Scientist: The target is an M67 family peptidase from Candidatus Solibacter sp., with this sequence: MIRIEAAAWERMLEHARSCYPEEACGAMVGVRQDALKCVWSAVPLDNVWAGSRRSHYRVDPSELLGIERAAQQQGGEVLGIYHSHPDEEAYFSQTDLQNACPWYCYLVLSIRAGVFAGASGWQPDEDLSAAAEEPLWLPGASGEESKCPGS

The starting minibinder is: MDIFDLVEKVLKAENEEERDERIEELLEFLERMGEQYPSFYDELKEFRKKLKAGGDPKEVLKEFYRKFRRKHPGMRSFFRAIFLIFLSRR

Folding the sequences together gives this model.
Amino acid sequence: MIRIEAAAWERMLEHARSCYPEEACGAMVGVRQDALKCVWSAVPLDNVWAGSRRSHYRVDPSELLGIERAAQQQGGEVLGIYHSHPDEEAYFSQTDLQNACPWYCYLVLSIRAGVFAGASGWQPDEDLSAAAEEPLWLPGASGEESKCPGS
Amino acid sequence: MDIFDLVEKVLKAENEEERDERIEELLEFLERMGEQYPSFYDELKEFRKKLKAGGDPKEVLKEFYRKFRRKHPGMRSFFRAIFLIFLSRR
Repeated sequence: MIRIEAAAWERMLEHARSCYPEEACGAMVGVRQDALKCVWSAVPLDNVWAGSRRSHYRVDPSELLGIERAAQQQGGEVLGIYHSHPDEEAYFSQTDLQNACPWYCYLVLSIRAGVFAGASGWQPDEDLSAAAEEPLWLPGASGEESKCPGS
Repeated sequence: MDIFDLVEKVLKAENEEERDERIEELLEFLERMGEQYPSFYDELKEFRKKLKAGGDPKEVLKEFYRKFRRKHPGMRSFFRAIFLIFLSRR
């Protein structure tokens, strides 16, 4: 299960909307407790894909390494990567799987005509042969509060 | 110097020759750490052997991480950084 705190979720949405019609990407930082991946912070990253960023994203490994260091200093870790699909469904492609890190989870946000249209979470298996859809707990319309342990 | 400094040097390398030198420095550091943890040292030797035999670095690293993470959970973040290097560069 991927649970996202309200501030992190708002940051992801703002970032994804501001990058539209290009793909946004960033790091999800937080803690892991049993099967729960709890995201306290979203760290926007530049999409450094050399081609059309409307359909692809690439993260600079040096920037991601810096975020890993900072997360450890805060008692957390990089849990995974979020990215947006402009004008497409929130799905995890075979290309995404081929480039995945098996210990990261992945969040995909669909942005249609600049408006949030849905999200999906994914956990690759250890062999990267497949990814399972992860339940999402998003803050918002229900009025329920999303909190990480110890918050 | 910590492991993140060594990884950063690999990422900042300007050409393949420099990158290979920085990777060798990183592997030497890991081998010294492995001497303190015998099961880690055995895993690292197998990893190095497969790379020298011409294995695909990405596939070899995936197998190594899978085995190592079960035995040494406290070093997970360390190997995430290394894995990012190999995946991002091939």

Every structure here is computed, and every gain, loss or tie is an estimate rather than a measurement.

What does p.Asp5Asn + p.Leu11Ile + p.Arg76His do to the binder?

Colleague: It ranks lower, so the start remains the working design. Neither version docks convincingly, leaving no contacts to explain the drop.

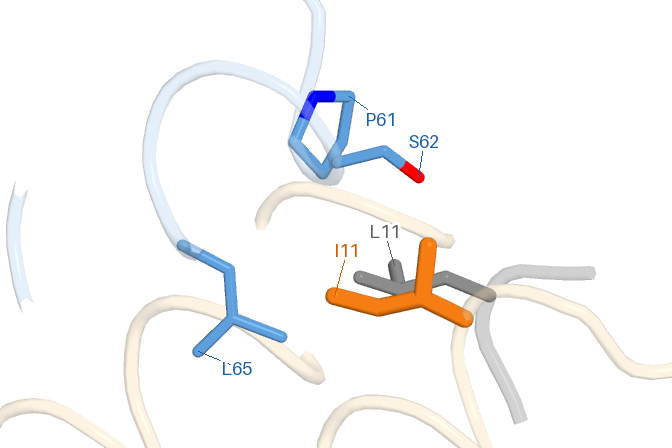
The binder's p.Leu11Ile near target Pro61, Ser62 and Leu65, with the old side chain gray, the new one orange and target residues blue. Throughout, dashed lines are the polar contacts of just the one model drawn; the text goes by what most predictions agree on, which may be fewer bonds.

Scientist: What about p.Lys62Ile, in helix 4?

Colleague: The ranking is essentially unchanged, and the edit is set aside. Isoleucine does rest against target Leu128, a natural hydrophobic partner, whereas the lysine version has no reliable placement.

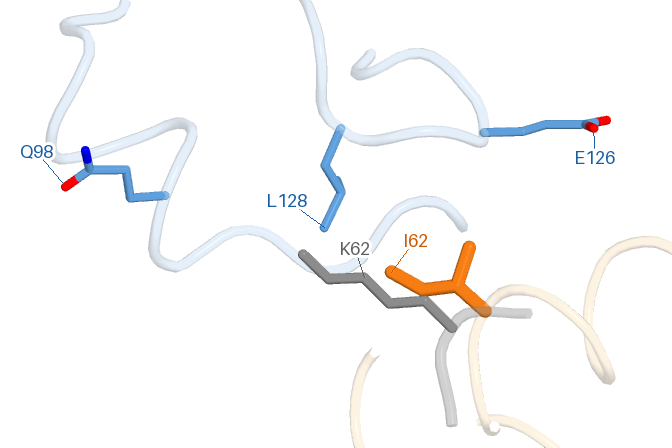
The edit p.Lys62Ile near target Gln98, Glu126 and Leu128.

Scientist: And p.Phe4Leu + p.Arg69Gln + p.Phe83Tyr?

Colleague: That comes out behind in the prediction. Helix 1 loses an aromatic ring, helix 4 loses a charge and helix 5 gains a hydroxyl, but docking stays uncertain, so the cause is unclear.

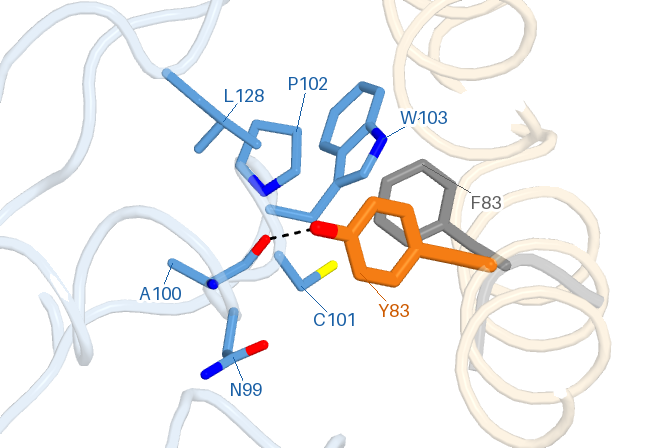
The edit p.Phe83Tyr near target Cys101, Pro102 and Trp103.

Scientist: How does p.Phe4Ala + p.Ser77Ala + p.Leu84Arg fare?

Colleague: It ranks below the start, again without a dependable binding mode. Giving up two large hydrophobic side chains may matter, though the effects can't be separated.

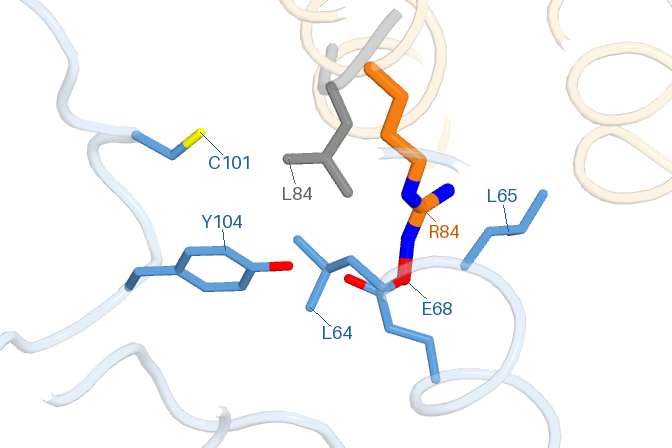
The edit p.Leu84Arg near target Leu64, Leu65 and Glu68.

Scientist: What happens with p.Asp5Ala + p.Phe83Met + p.Leu84Asp?

Colleague: It is expected to reduce affinity, and its placement is unresolved. Both sets that put a charge at binder position 84 lose, hinting that this site prefers a hydrophobic residue.

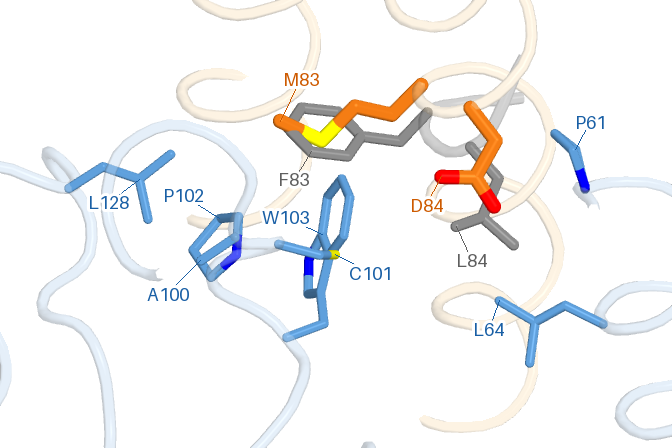
The edits p.Phe83Met + p.Leu84Asp near target Pro61, Leu64 and Trp103.

Scientist: What does p.Tyr65His do?

Colleague: The modelled interface improves, and this becomes the working design. The binder now has a defined position, with His65 in helix 4 lying against target Pro102, Trp103 and Glu126. A smaller, polar ring plausibly fits better where a hydrophobic patch meets an acidic residue.

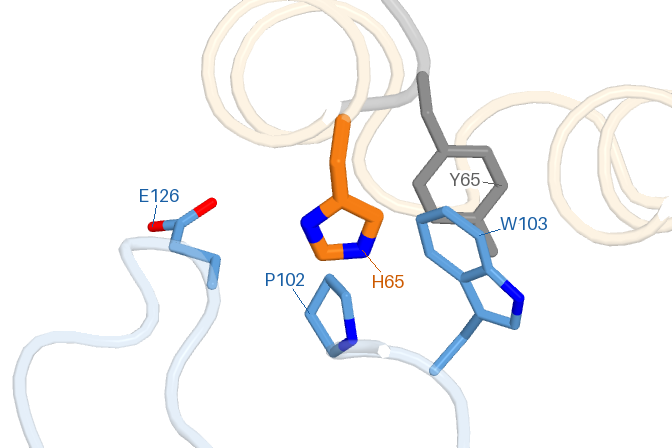
The edit p.Tyr65His beside target Pro102, Trp103 and Glu126.

Scientist: On that background, what about p.Phe4Tyr + p.Lys62Ile + p.Leu87Phe?

Colleague: It ranks higher, and all three carry forward. Tyr4 keeps phenylalanine's packing on target Leu65, Glu68 and Arg69, and trades a backbone hydrogen bond with Arg69 for a hydrogen bond to Gln72. Ile62 reaches target Pro102 and Trp103 as well as the Leu128 that lysine touched. Phe87 only grazes target Pro61, where leucine packed. No single edit can claim the gain.

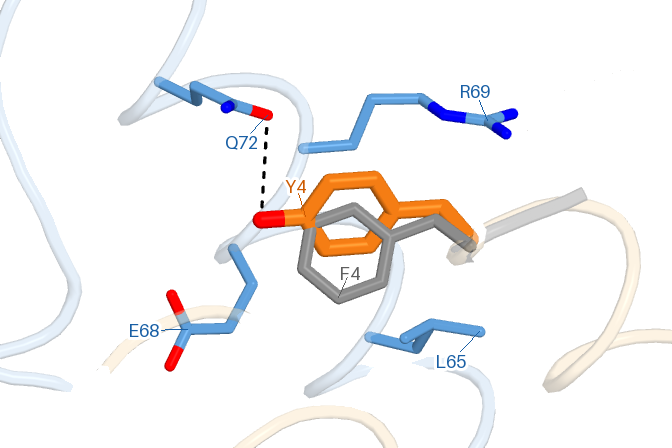
The edit p.Phe4Tyr beside target Leu65, Glu68, Arg69 and Gln72.

Scientist: And p.Ser77Asn + p.Phe83Gly + p.Arg90Leu?

Colleague: This is expected to enhance affinity, so the working design takes all three. Arg90, at the binder's tip, only skimmed target Arg58 and Asn99. Leucine settles against target Leu64, Cys101 and Tyr104, with backbone hydrogen bonds to Tyr57 and Asn99. Gly83 gives up phenylalanine's packing on target Cys101, Pro102 and Trp103, but binder Phe87 now meets the latter two, perhaps using the vacated room. Asn77 brushes target Gln72, where serine had no stable partner.

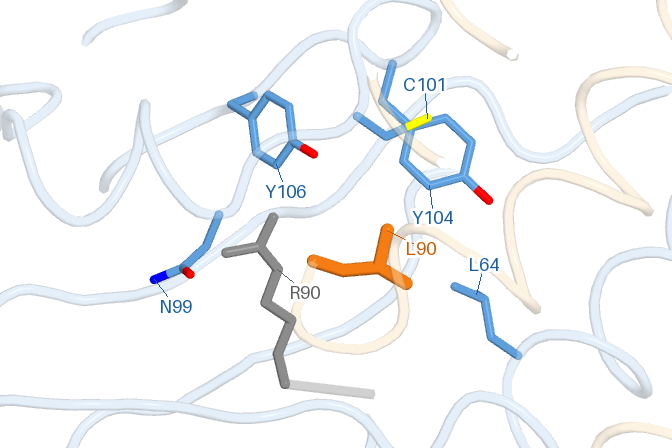
The edit p.Arg90Leu near target Leu64, Asn99, Cys101 and Tyr104, with the old binder laid onto the new pose.

Scientist: What comes of p.Tyr4Glu + p.Arg76Tyr?

Colleague: The modelled interface deteriorates, and the pair is dropped. Glu4 still touches target Leu65 and Arg69 but loses tyrosine's contact and hydrogen bond with Gln72. Tyr76 just brushes target Trp103. It removes arginine's likely repulsion with target Arg32, but also its salt bridge to Glu77. Either edit could be responsible.

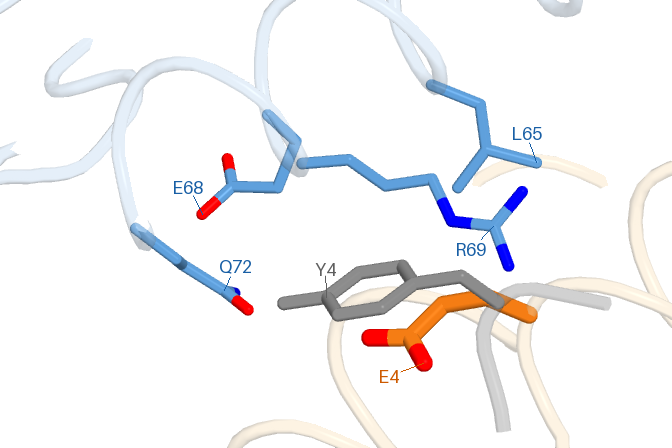
The edit p.Tyr4Glu beside target Leu65, Arg69 and Gln72.

Scientist: How about p.Val7Ala + p.Arg66Ala?

Colleague: It falls behind the working design in the prediction. Ala7 still meets target Leu65, as valine did, but Ala66 cannot replace arginine's salt bridge to target Asp127. Binder Tyr4 also loses touch with target Arg69 and Gln72. The missing charge pair is a plausible cause, though not an isolated one.

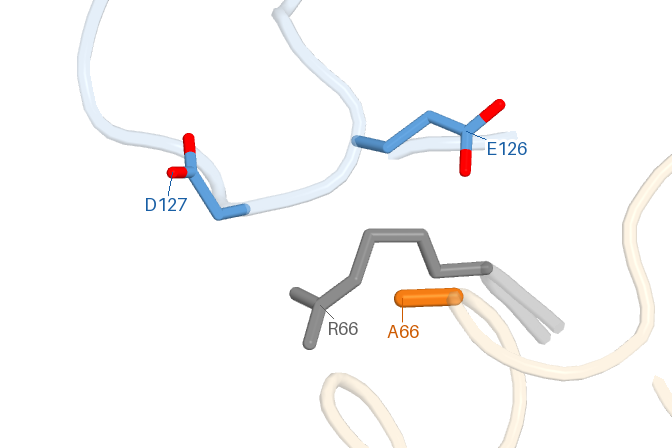
The edit p.Arg66Ala near target Glu126 and Asp127.

Scientist: What is the effect of p.Leu11Ile + p.Leu61Met?

Colleague: The pair ranks higher and joins the working design. Leu61 touched only target Trp103, while the longer, flexible methionine also covers Cys101 and Pro102. Position 11 keeps target Pro61 and swaps Leu65 for Ser62. The binder shifts, bringing its Lys12 onto target Ser62 and its Lys58 onto Leu128. Binder Tyr4 loses its hydrogen bond to target Gln72, so that bond seems dispensable.

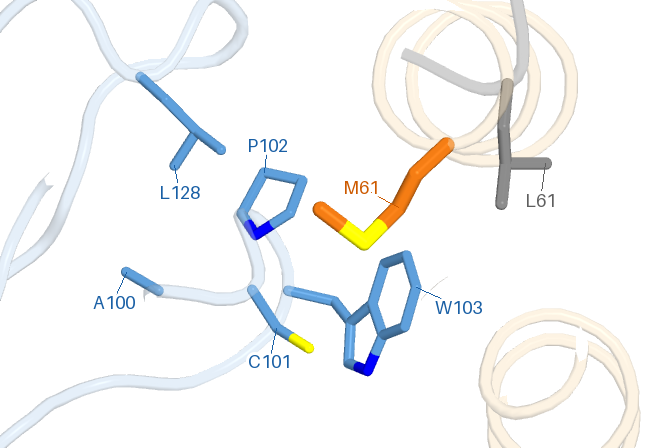
The edit p.Leu61Met beside target Cys101, Pro102 and Trp103.

Scientist: And p.Val7Ser + p.Phe87Tyr?

Colleague: The prediction is about level, so neither is kept. Tyr87 retains phenylalanine's packing on target Pro61 and Cys101 and adds Arg58, while the small, polar Ser7 nearly loses valine's contact with target Leu65. The effects may cancel, or both may be minor.

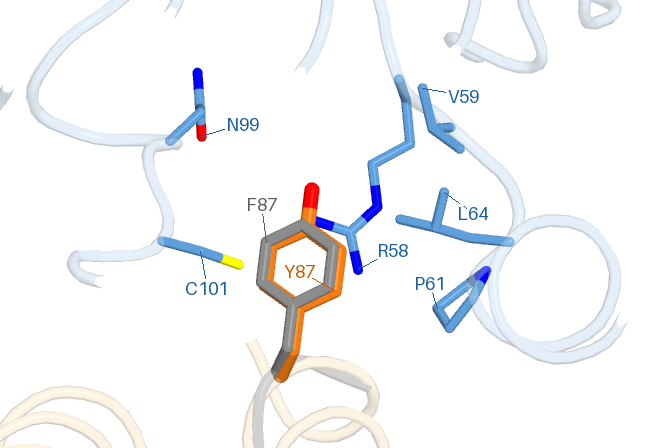
The edit p.Phe87Tyr near target Arg58, Pro61 and Cys101.

Scientist: What about p.Glu8Ala + p.Phe79Leu?

Colleague: It is expected to reduce affinity, and the working design stands. Ala8 scarcely reaches target Leu65, which glutamate lay against, and Leu79 loses phenylalanine's contact with target Trp103. Both replacements are probably too small to reach their partners well.

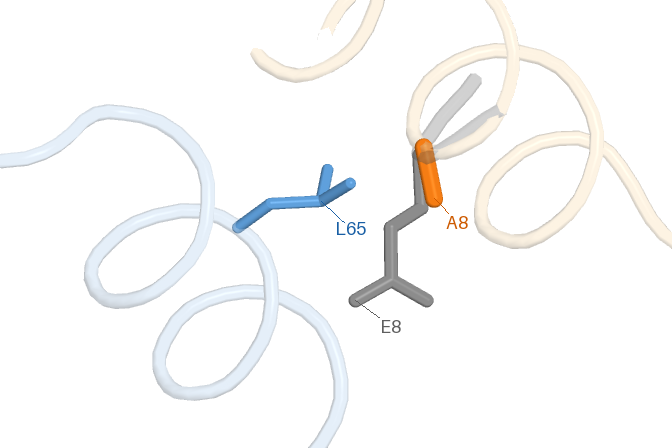
The edit p.Glu8Ala beside target Leu65.

Scientist: How does p.Tyr4Asp + p.Ile62Leu + p.Arg69Lys do?

Colleague: It ranks far lower and is discarded. Asp4 gains a salt bridge to target Arg69 but loses tyrosine's packing on Glu68, and binder Asp2 loses its own bridge to that arginine. Leu62 keeps target Leu128 and exchanges Asp127 for Pro102. Binder Lys69 preserves the salt bridge to target Glu126, and the whole binder moves. Both sets with an acid at position 4 lose, suggesting that a ring suits it better, though other edits accompany each.

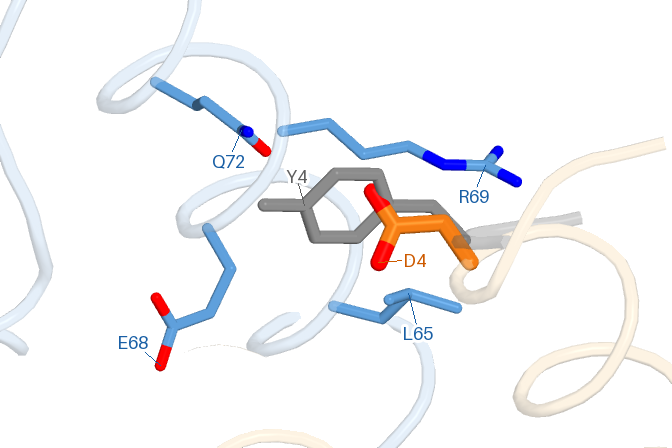
The edit p.Tyr4Asp beside target Leu65, Glu68 and Arg69.

Scientist: And p.Ile82Leu, in helix 5?

Colleague: It comes out far behind in the prediction and is not kept. Neither side chain makes lasting contact with the target, so direct contacts don't explain this. The binder shifts, with its Val7, Lys12 and Lys58 leaving target Leu65, Ser62 and Leu128 respectively. Isoleucine's branching may help hold the binder's helices in place.

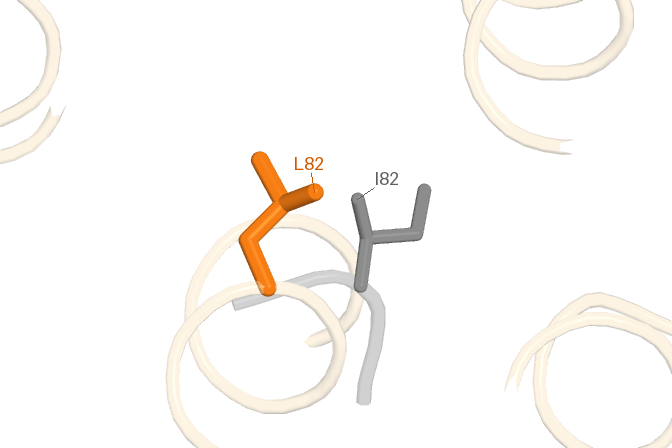
The edit p.Ile82Leu, with no target residue close enough to draw.

Scientist: Which design is best overall?

Colleague: The working design reached with p.Leu11Ile + p.Leu61Met ranks far above the start and has a confidently predicted interface. Its sequence is: MDIYDLVEKVIKAENEEERDERIEELLEFLERMGEQYPSFYDELKEFRKKLKAGGDPKEVMIEFHRKFRRKHPGMRNFFRAIGLIFFSRL

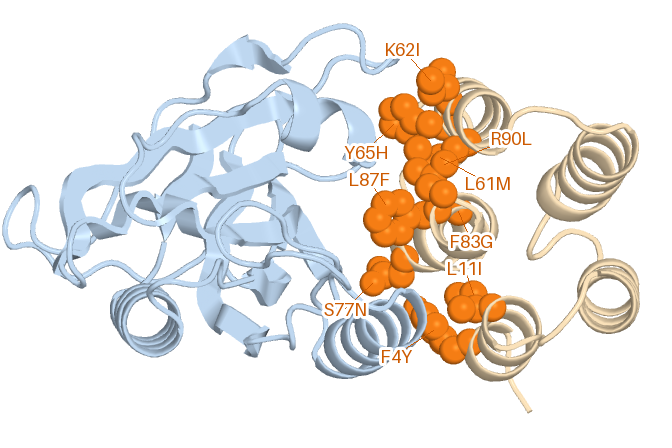
The final complex, with the target pale blue, the binder pale orange and side chains that differ from the start as orange spheres.

Scientist: So what does this target want from a binder?

Colleague: The predictions favor covering two hydrophobic patches. Around target Cys101, Pro102 and Trp103, they favor flexible Met61, aromatic Phe79 and Phe87, and His65, the only gain traced to a single edit. Nearby, binder Ile62 covers target Leu128. Along the target helix bearing Pro61, Leu64 and Leu65, they favor a ring at binder position 4 and hydrophobic residues at 7, 11 and 84.

Complementary charges surround these patches. Binder Arg66 and Arg69 pair with target Asp127 and Glu126, binder Arg76 and Arg80 with target Glu77, and binder Asp2 and Asp5 with target Arg69.

The predictions argue against acids at binder position 4, charges at 84 and smaller side chains at 8, 66 or 79, although that evidence comes from combined edits. The clearest warning is to keep Ile82, where even leucine is predicted to cost heavily.